The target is an antibiotic biosynthesis monooxygenase from Actinomycetota: MIIVAGHLTVAAHDRANYLDSCRDVVSRARSASGCIEYALGADLLEPDRINVLEMWTTRSALDDFRGDGPVDDLTARILAIDVREFECERS

The starting binder is an antibody Fv: VH: QVQLVQSGAEVKKPGASVKVSCKASGYKKTLDYIHWVRQAPGQGLEWMGRINKNGSITKYAPRLQDRVTMTRDTSTSTVYMELSSLRSEDTAVYYCARERYLLFGYPGGLDYWGQGTTVTVSS VL: DVVMTQSPLSLPVTLGQPASISCKSSQSLLRSNGNTSLNWFQQRPGQSPRRLIYKASERASGVPDRFSGSGSGTDFTLKISRVEAEDVGVYYCMQYREDPYTFGQGTRLEIK

In silico complex, binder last:
Amino acid sequence: MIIVAGHLTVAAHDRANYLDSCRDVVSRARSASGCIEYALGADLLEPDRINVLEMWTTRSALDDFRGDGPVDDLTARILAIDVREFECERS
Amino acid sequence: QVQLVQSGAEVKKPGASVKVSCKASGYKKTLDYIHWVRQAPGQGLEWMGRINKNGSITKYAPRLQDRVTMTRDTSTSTVYMELSSLRSEDTAVYYCARERYLLFGYPGGLDYWGQGTTVTVSS
Amino acid sequence: DVVMTQSPLSLPVTLGQPASISCKSSQSLLRSNGNTSLNWFQQRPGQSPRRLIYKASERASGVPDRFSGSGSGTDFTLKISRVEAEDVGVYYCMQYREDPYTFGQGTRLEIK
């Protein structure tokens, strides 16, 4: 099992629009084979912060989802990223 | 621009260990793996394994898994590859290479390579 | 392990002429999303490898358009439409579909 967790930083004034632009990506992820969890959330305290949580059954499932093509607009609007991957041996 | 800068050449005797470093920069926006690939003189390329950016995930080639260890120094953004019980057939140029991962969509495979570190194993 | 087989291993070419390099995998490199996990690399004399192609057919940034990749499943081709002097070197295919990642033997391109 792969866990992806951390946060993104976007412009504070853009965060609401950014999250709205992510709706299709989140929907596709949650429908993807091997996706256990996929969540992006506005941080309670920091207006420029988006919290990230993903859980995938295998690295191959994650790679298949991430290989769905470019999301250049979403990537370009990220000012900073502190997201890490963790491998868990237990289901 | 991503830059991968490796440590200098090493000469070792059989049975010793070698530890090669790879310092990566430009990683603030990506979830990247650092891979190690070696090339014996006049030979092709052999994948040795990978380590993720925070060091929590490692994968080693089965042929080397008993002798290779990859680690990360969190204070210096440096990845290390250590190969133990060296043999003459371990004489090679050792490369680190990046596999770029983005949160949304990614180009696949190994995109940027270090300059290489020559390791010579001789009596 | 997935075995990658290149042909030819040595490829002498006249300047300005096309070149073609074959790579075959022992297993399909196709992912469930329709992408194919194959790289092509160029290694010039005395240099590190440089990525030319990813996803079997996508040209990496900064790679001249005379380089193209094609194929799917198990059969892949790298083409150079017009060989230039700077193209001298060894070309490798690599699969990144399954661990361990594996390379072809390499194809040495030389100018006649």
């Amino acid at each position: 099992m792969i866990i992806v967790a951390g946060h993104l930083t976007v412009a504070a004034h853009d965060r609401a629009n950014y999250l709205d632009s992510c709706r299709d990506v989140v929907s596709r992820a949650r429908s993807a084979s091997g996706c256990i969890e996929y969540a992006l959330g506005a941080d309670l305290l920091e207006p420029d912060r988006i919290n990230v949580l993903e859980m995938w059954t295998t690295r191959s499932a994650l790679d298949d989802f991430r290989g769905d093509g470019p999301v250049d607009d979403l990537t370009a609007r990220i000012l900073a990223i502190d997201v890490r991957e963790f491998e868990c041996e237990r289901s | 621009q991503v830059q991968l800068v490796q440590s200098g050449a090493e000469v070792k005797k059989p049975g010793a260990s070698v530890k090669v470093s790879c310092k990566a920069s430009g990683y603030k926006k990506t979830l990247d793996y650092i891979h190690w690939v070696r090339q014996a003189p006049g030979q092709g390329l052999e994948w040795m394994g990978r380590i993720n950016k925070n060091g929590s995930i490692t994968k080693y080639a089965p042929r080397l898994q008993d002798r290779v260890t990859m680690t990360r120094d969190t204070s210096t953004s440096t990845v290390y590859m250590e190969l133990s019980s060296l043999r003459s057939e371990d004489t090679a140029v050792y490369y680190c290479a990046r596999e770029r991962y983005l949160l949304f969509g990614y180009p696949g495979g190994l995109d940027y390579w270090g300059q290489g570190t020559t390791v010579t194993v001789s009596s | 392990d997935v075995v990658m087989t290149q042909s030819p291993l040595s490829l002498p070419v006249t300047l300005g002429q096309p070149a073609s390099i074959s790579c075959k995998s022992s297993q399909s490199l196709l992912r469930s999303n329709g992408n194919t996990s194959l790289n092509w690399f160029q290694q010039r004399p005395g240099q590190s490898p440089r990525r030319l192609i990813y996803k079997a057919s996508e040209r990496a940034s900064g790679v001249p358009d005379r380089f193209s990749g094609s194929g799917s499943g198990t059969d892949f081709t790298l083409k150079i439409s017009r060989v230039e002097a700077e193209d001298v070197g060894v070309y490798y295919c690599m699969q990144y579909r399954e661990d361990p990642y594996t390379f072809g033997q390499g194809t040495r391109l030389e100018i006649k």

Numbering is sequential along each chain. Binder residues carry VH or VL, and unlabelled residues are the target's. All structures and outcomes here are computed predictions, not measurements.

CDR-H1 sits against Ile78 to Val83, and CDR-H2 follows the strand from Arg84 to Glu87. CDR-H3 reaches a hydrophobic patch including Val25 and Leu40, and shares the polar stretch from Arg59 to Gly67 with CDR-L1.

## Mutant 1

The binder is altered by VH Leu103Ile and VL Glu58Asn, and its predicted grip stays about the same. The branched VH Ile103 trades Leu8 and Val52 for Val83, apparently an even exchange of hydrophobic partners. VL position 58 has no lasting contact either way. Neither replacement is kept.

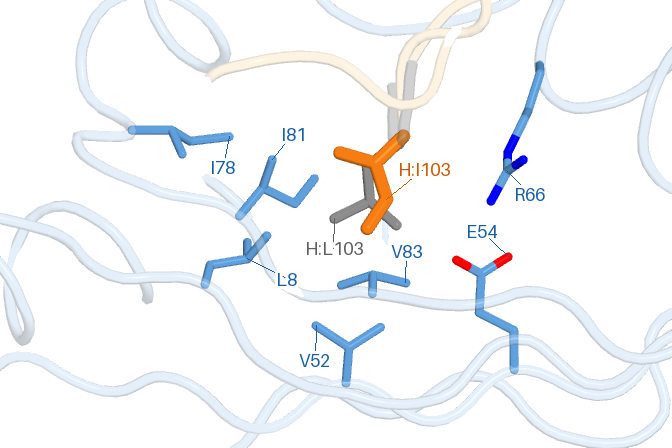
VH Leu103Ile is shown with the old side chain gray, the new one orange, and target residues including Leu8, Val52 and Val83 blue. Each close-up shows one of several predicted models, with close polar atoms joined by dashes; the text follows the consensus of the predictions, so the two can differ.

## Mutant 2

The way I see it, VH Lys28Ser with VH Leu103Ile is a predicted gain for binding. VH Ile103 again moves to Val83, while VH position 28 only grazes Ile81 before and after. Elsewhere, VL Asn33 picks up Asp68 and VH Leu31 leaves Ile81. These contacts don't clearly explain the gain. Both replacements are kept.

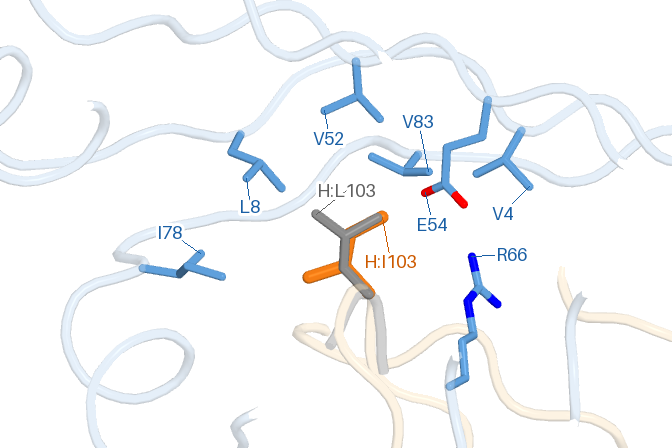
VH Leu103Ile is shown with Val4, Leu8, Val52 and Val83.

## Mutant 3

VH Lys29Val plus VH Leu102Ser renders the binder less potent in the prediction than the best design so far. VH Val29 touches Leu79 but gives up lysine's hydrogen bond to the Ile78 backbone and its contact with Ile81. VH Ser102 hardly reaches Thr75, where leucine rests, and the VH Glu99 salt bridge to Arg59 disappears. These losses plausibly add up, and the pair is dropped.

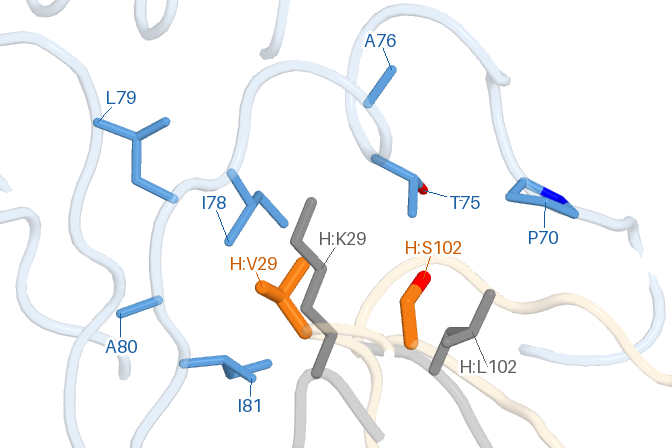
VH Lys29Val and VH Leu102Ser appear with Thr75, Ile78, Leu79 and Ile81.

## Mutant 4

The VH Lys29Phe and VH Gly105Trp pair boosts predicted affinity. VH Phe29 loses the Ile78 hydrogen bond but lies against Leu79, Ala80 and Ile81, a nonpolar surface suited to its ring. VH Trp105 meets Gly69, whereas glycine only brushes Arg66 and Val71. Either replacement could be responsible, and both carry forward.

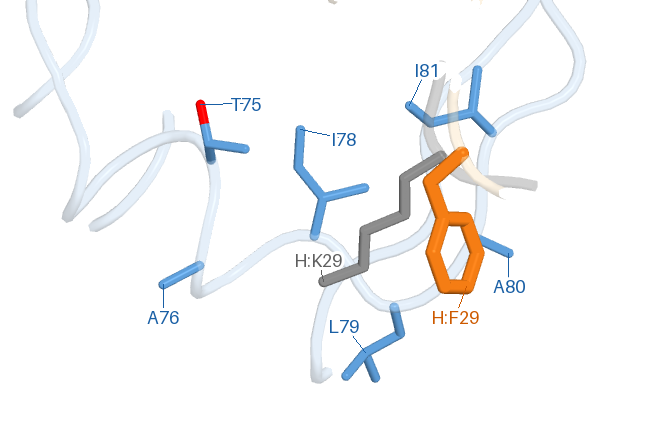
VH Lys29Phe appears with Ile78, Leu79, Ala80 and Ile81.

## Mutant 5

Following VH Thr30Ser, VH Ser56Thr and VH Trp105Thr, the binder is expected to bind more strongly. VH position 30 still has no stable contact, and VH Thr56 retains serine's hold on the Glu85 backbone and Phe86. The smaller, polar VH Thr105 shifts from Gly69 to Asp68. New salt bridges, VL Arg31 to Asp63 and VL Lys55 to Asp68, may contribute. All three replacements stay.

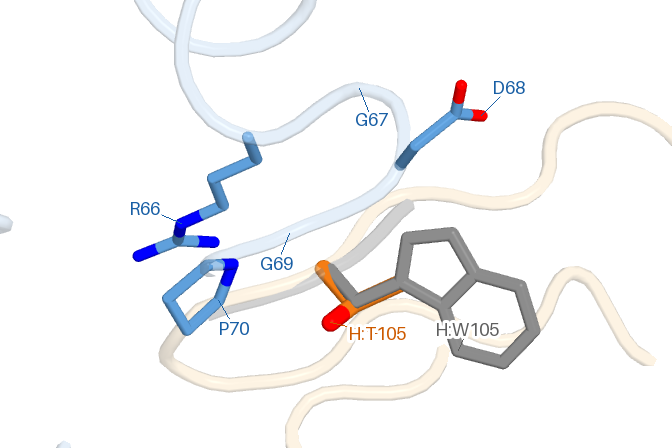
VH Trp105Thr is shown with Arg66 through Pro70.

## Mutant 6

With VH Asn52His and VH Leu102Thr, the modelled grip is greatly loosened. VH His52 still touches Glu85 but lacks asparagine's hydrogen bond to its backbone, and VH Asn54 loses its bond there too. VH position 102 also loses its backbone bond to Arg66. Histidine may be too bulky beside the strand, though either site could be to blame. Neither replacement stays.

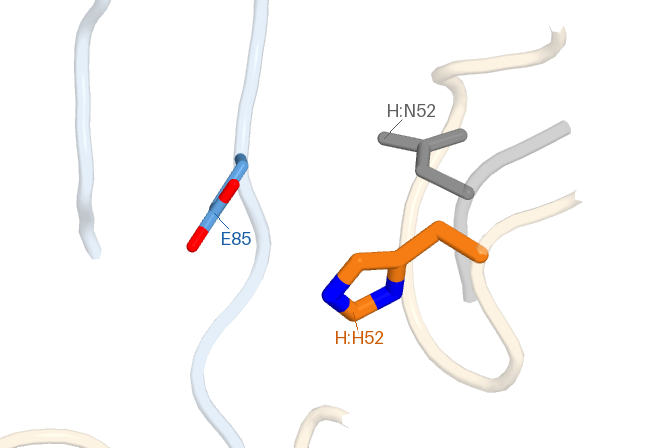
VH Asn52His is shown beside Glu85.

## Mutant 7

I read VH Tyr101Met with VL Lys55Arg as a large predicted loss. VH Tyr101 nestles among Leu62, Arg66 and Glu85 and hydrogen-bonds to Asp63. Methionine, lacking both ring and hydroxyl, makes only glancing contacts. VL Arg55 keeps the positive charge yet loses the Asp68 salt bridge, suggesting that geometry matters too. Both are discarded.

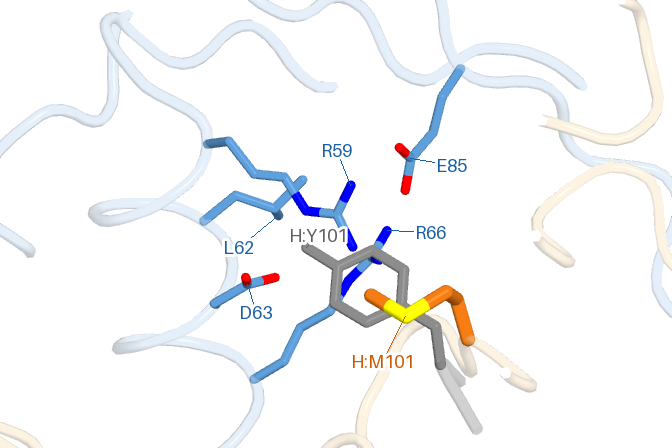
VH Tyr101Met appears with Leu62, Asp63, Arg66 and Glu85.

## Mutant 8

VH Lys59Asp plus VH Glu99Trp makes the modelled binder far less potent. VH Lys59 pairs with Glu87, and VH Glu99 with Arg59. The mutant has no reliable pose, but aspartate would presumably repel Glu87, and bulky, neutral tryptophan cannot form a salt bridge. The best design so far stands.

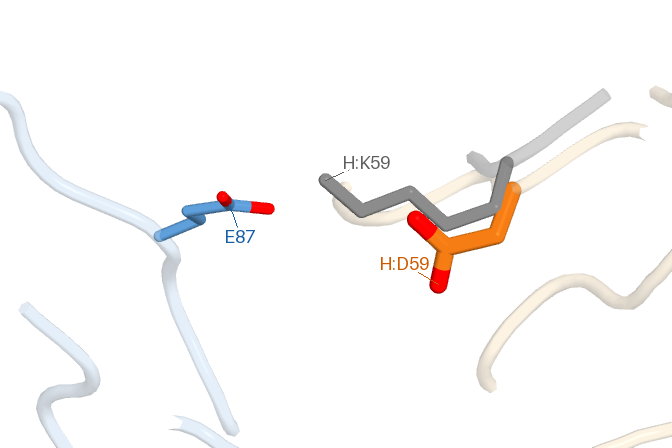
VH Lys59Asp is shown with Glu87.

## Mutant 9

The VL Arg31Leu and VL Asn35Asp pair severely compromises predicted affinity. VL Arg31 bonds to Ser60 and forms salt bridges with Asp63 and Asp64, while VL Asn35 hydrogen-bonds to Asp68. The new contacts are uncertain, but removing a positive charge and adding a negative one probably suits this acidic patch poorly. Neither is kept.

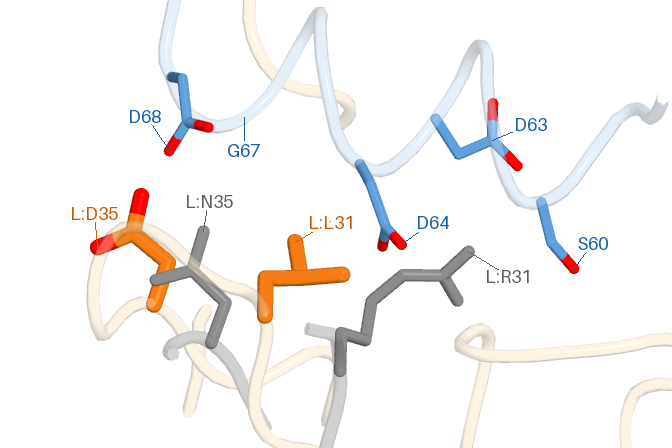
VL Arg31Leu and VL Asn35Asp appear with Ser60, Asp63, Asp64 and Asp68.

## Mutant 10

Following VH Tyr106His and VL Arg97Tyr, computed binding is much weaker. VH His106 still meets Asp63 and Arg66, with its backbone bond moving from Gly67 to Arg66. VL position 97 loses only a faint touch on Ser60. The damage may be indirect, since VL Arg31 loses its Asp63 salt bridge and both VL Asn35 and VH Asn54 lose hydrogen bonds. The pair is dropped.

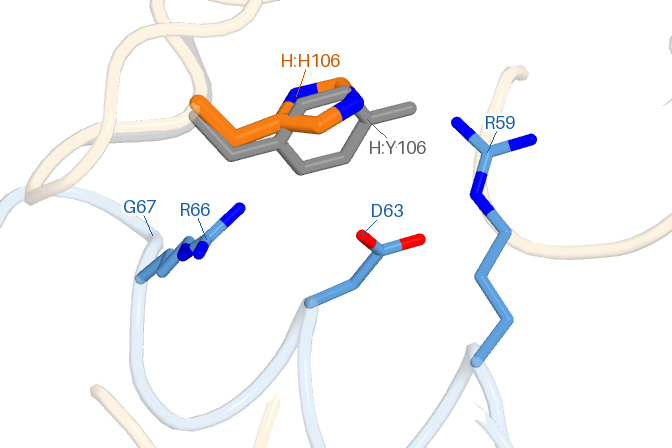
VH Tyr106His is shown with Asp63, Arg66 and Gly67.

## Mutant 11

The binder takes VH Leu31Tyr, VH Tyr106Thr and VL Arg31Asn, and its predicted grip loosens sharply. Beforehand, VH Leu31 rests on Val83, VH Tyr106 covers Asp63 and Arg66, and VL Arg31 pairs with Asp63 and Asp64. No dependable pose emerges afterwards, so crowding, lost ring contact and lost charge all remain possible causes. None carries forward.

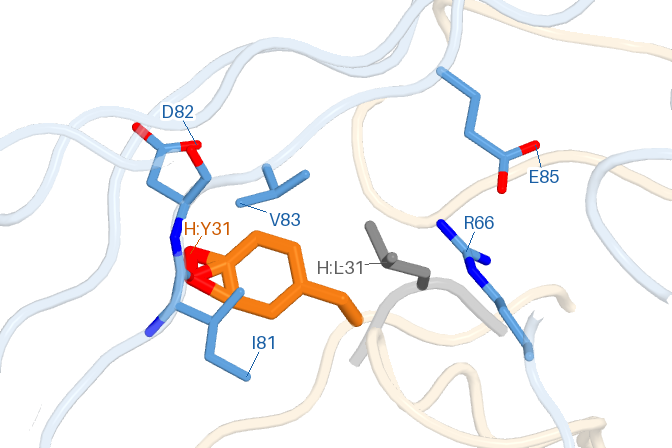
VH Leu31Tyr appears with Ile81, Val83 and Glu85.

## Mutant 12

To my eye, VH Phe29Ile with VH Leu102Tyr is a large predicted gain. Where phenylalanine touches Ala80 and Ile81, VH Ile29 fits against Thr75, Ile78 and Ala80, and VH Leu31 takes up Ile81. VH Tyr102 keeps the backbone bond to Arg66. A branched aliphatic side chain may fit the nonpolar patch better, but neither replacement is tested alone. Both are kept.

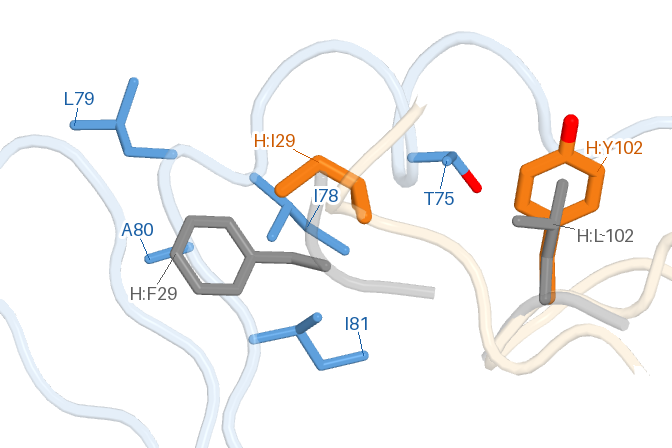
VH Phe29Ile and VH Leu102Tyr appear with Thr75, Ile78, Ala80 and Ile81.

## Mutant 13

VL Asn33Val plus VL Asn35Tyr leaves the binder with much lower predicted potency. The asparagines hydrogen-bond to the backbones of Asp64 and Gly67, respectively. The mutant cannot be placed with confidence, but valine has no polar side-chain group, and tyrosine is probably too long to substitute. Both asparagines stay.

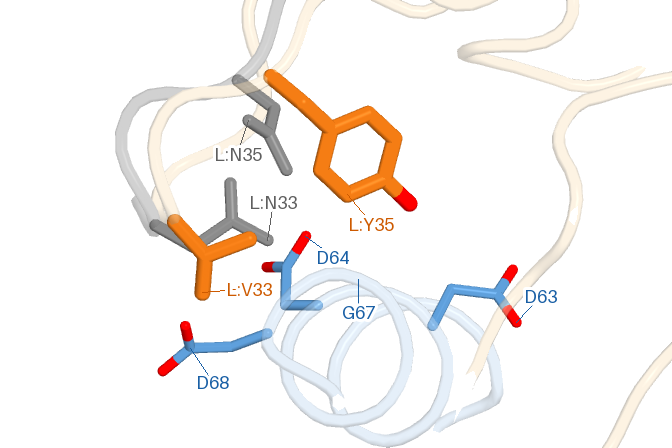
VL Asn33Val and VL Asn35Tyr are shown with Asp64, Gly67 and Asp68.

## Mutant 14

Combining VH Ile29Trp, VH Thr56Lys and VH Ile57His badly compromises computed affinity. It replaces the isoleucine against Thr75, Ile78 and Ala80, along with two residues lining Glu85 to Glu87. Larger side chains may not fit these sites, though the resulting pose is too uncertain to tell. All three are discarded.

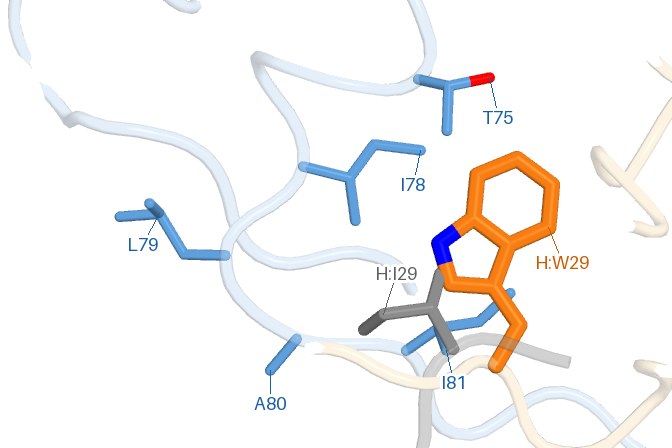
VH Ile29Trp appears with Thr75, Ile78 and Ala80.

## Mutant 15

Following VH Tyr101Phe and VL Arg31Leu, the binder is predicted to bind far more weakly. Phenylalanine lacks the hydroxyl that bonds to Asp63, and leucine cannot reproduce arginine's bonds to Ser60 and Asp64. There is no trustworthy pose. Since VL Arg31Leu also appears in mutant 9, I can't single out the hydroxyl. Neither is kept.

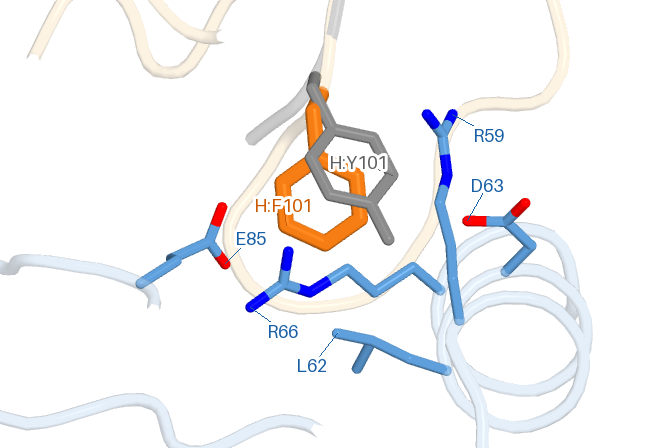
VH Tyr101Phe, laid onto the earlier design's pose, appears with Leu62, Asp63 and Arg66.

## Mutant 16

The binder is altered by VH Lys59Arg and VH Tyr102Glu, and its modelled grip is loosened. Their respective links, the Glu87 salt bridge and the backbone bond to Arg66, both survive, so the contacts don't explain the loss. The pair is dropped.

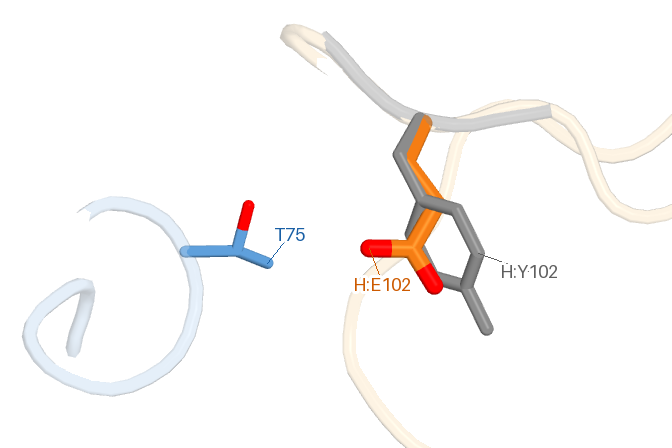
VH Tyr102Glu is shown with Thr75.

## The design and its interface

The overall best is mutant 12: VH: QVQLVQSGAEVKKPGASVKVSCKASGYSISLDYIHWVRQAPGQGLEWMGRINKNGTITKYAPRLQDRVTMTRDTSTSTVYMELSSLRSEDTAVYYCARERYYIFTYPGGLDYWGQGTTVTVSS VL: DVVMTQSPLSLPVTLGQPASISCKSSQSLLRSNGNTSLNWFQQRPGQSPRRLIYKASERASGVPDRFSGSGSGTDFTLKISRVEAEDVGVYYCMQYREDPYTFGQGTRLEIK

It is predicted to bind far better than the start, with a confidently modelled interface. Its replacements are all in VH: Lys28Ser, Lys29Ile, Thr30Ser, Ser56Thr, Leu102Tyr, Leu103Ile and Gly105Thr.

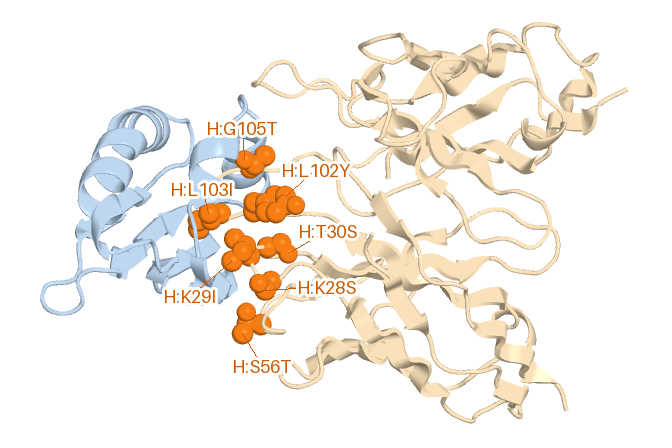
The final complex shows the target in pale blue, the binder in pale orange, and side chains that differ from the start as orange spheres.

Because replacements come in groups, advice on single positions is inference. The predictions favor hydrophobic side chains on the nonpolar surface: VH Ile29 and VH Leu31 along Thr75 to Val83, with the never-varied VH Phe104 against Val25, Leu40, Val71 and Leu74. Along the strand, they favor small hydrogen-bonding residues at VH 52, 54 and 56 facing the Glu85 backbone, with VH Ile57 alongside.

Around Asp63 and Arg66, they favor tyrosines at VH 101, 102 and 106, while VL Asn33 and VL Asn35 supply compact amides for the neighbouring backbone. Charges fare best when complementary: VL Arg31 with Asp64, VH Lys59 with Glu87, and VH Glu99 with Arg59. The predictions argue against removing those charges, adding an acid near Asp68, or putting bulky or nonpolar side chains in place of the small ones that bond to the target's backbone.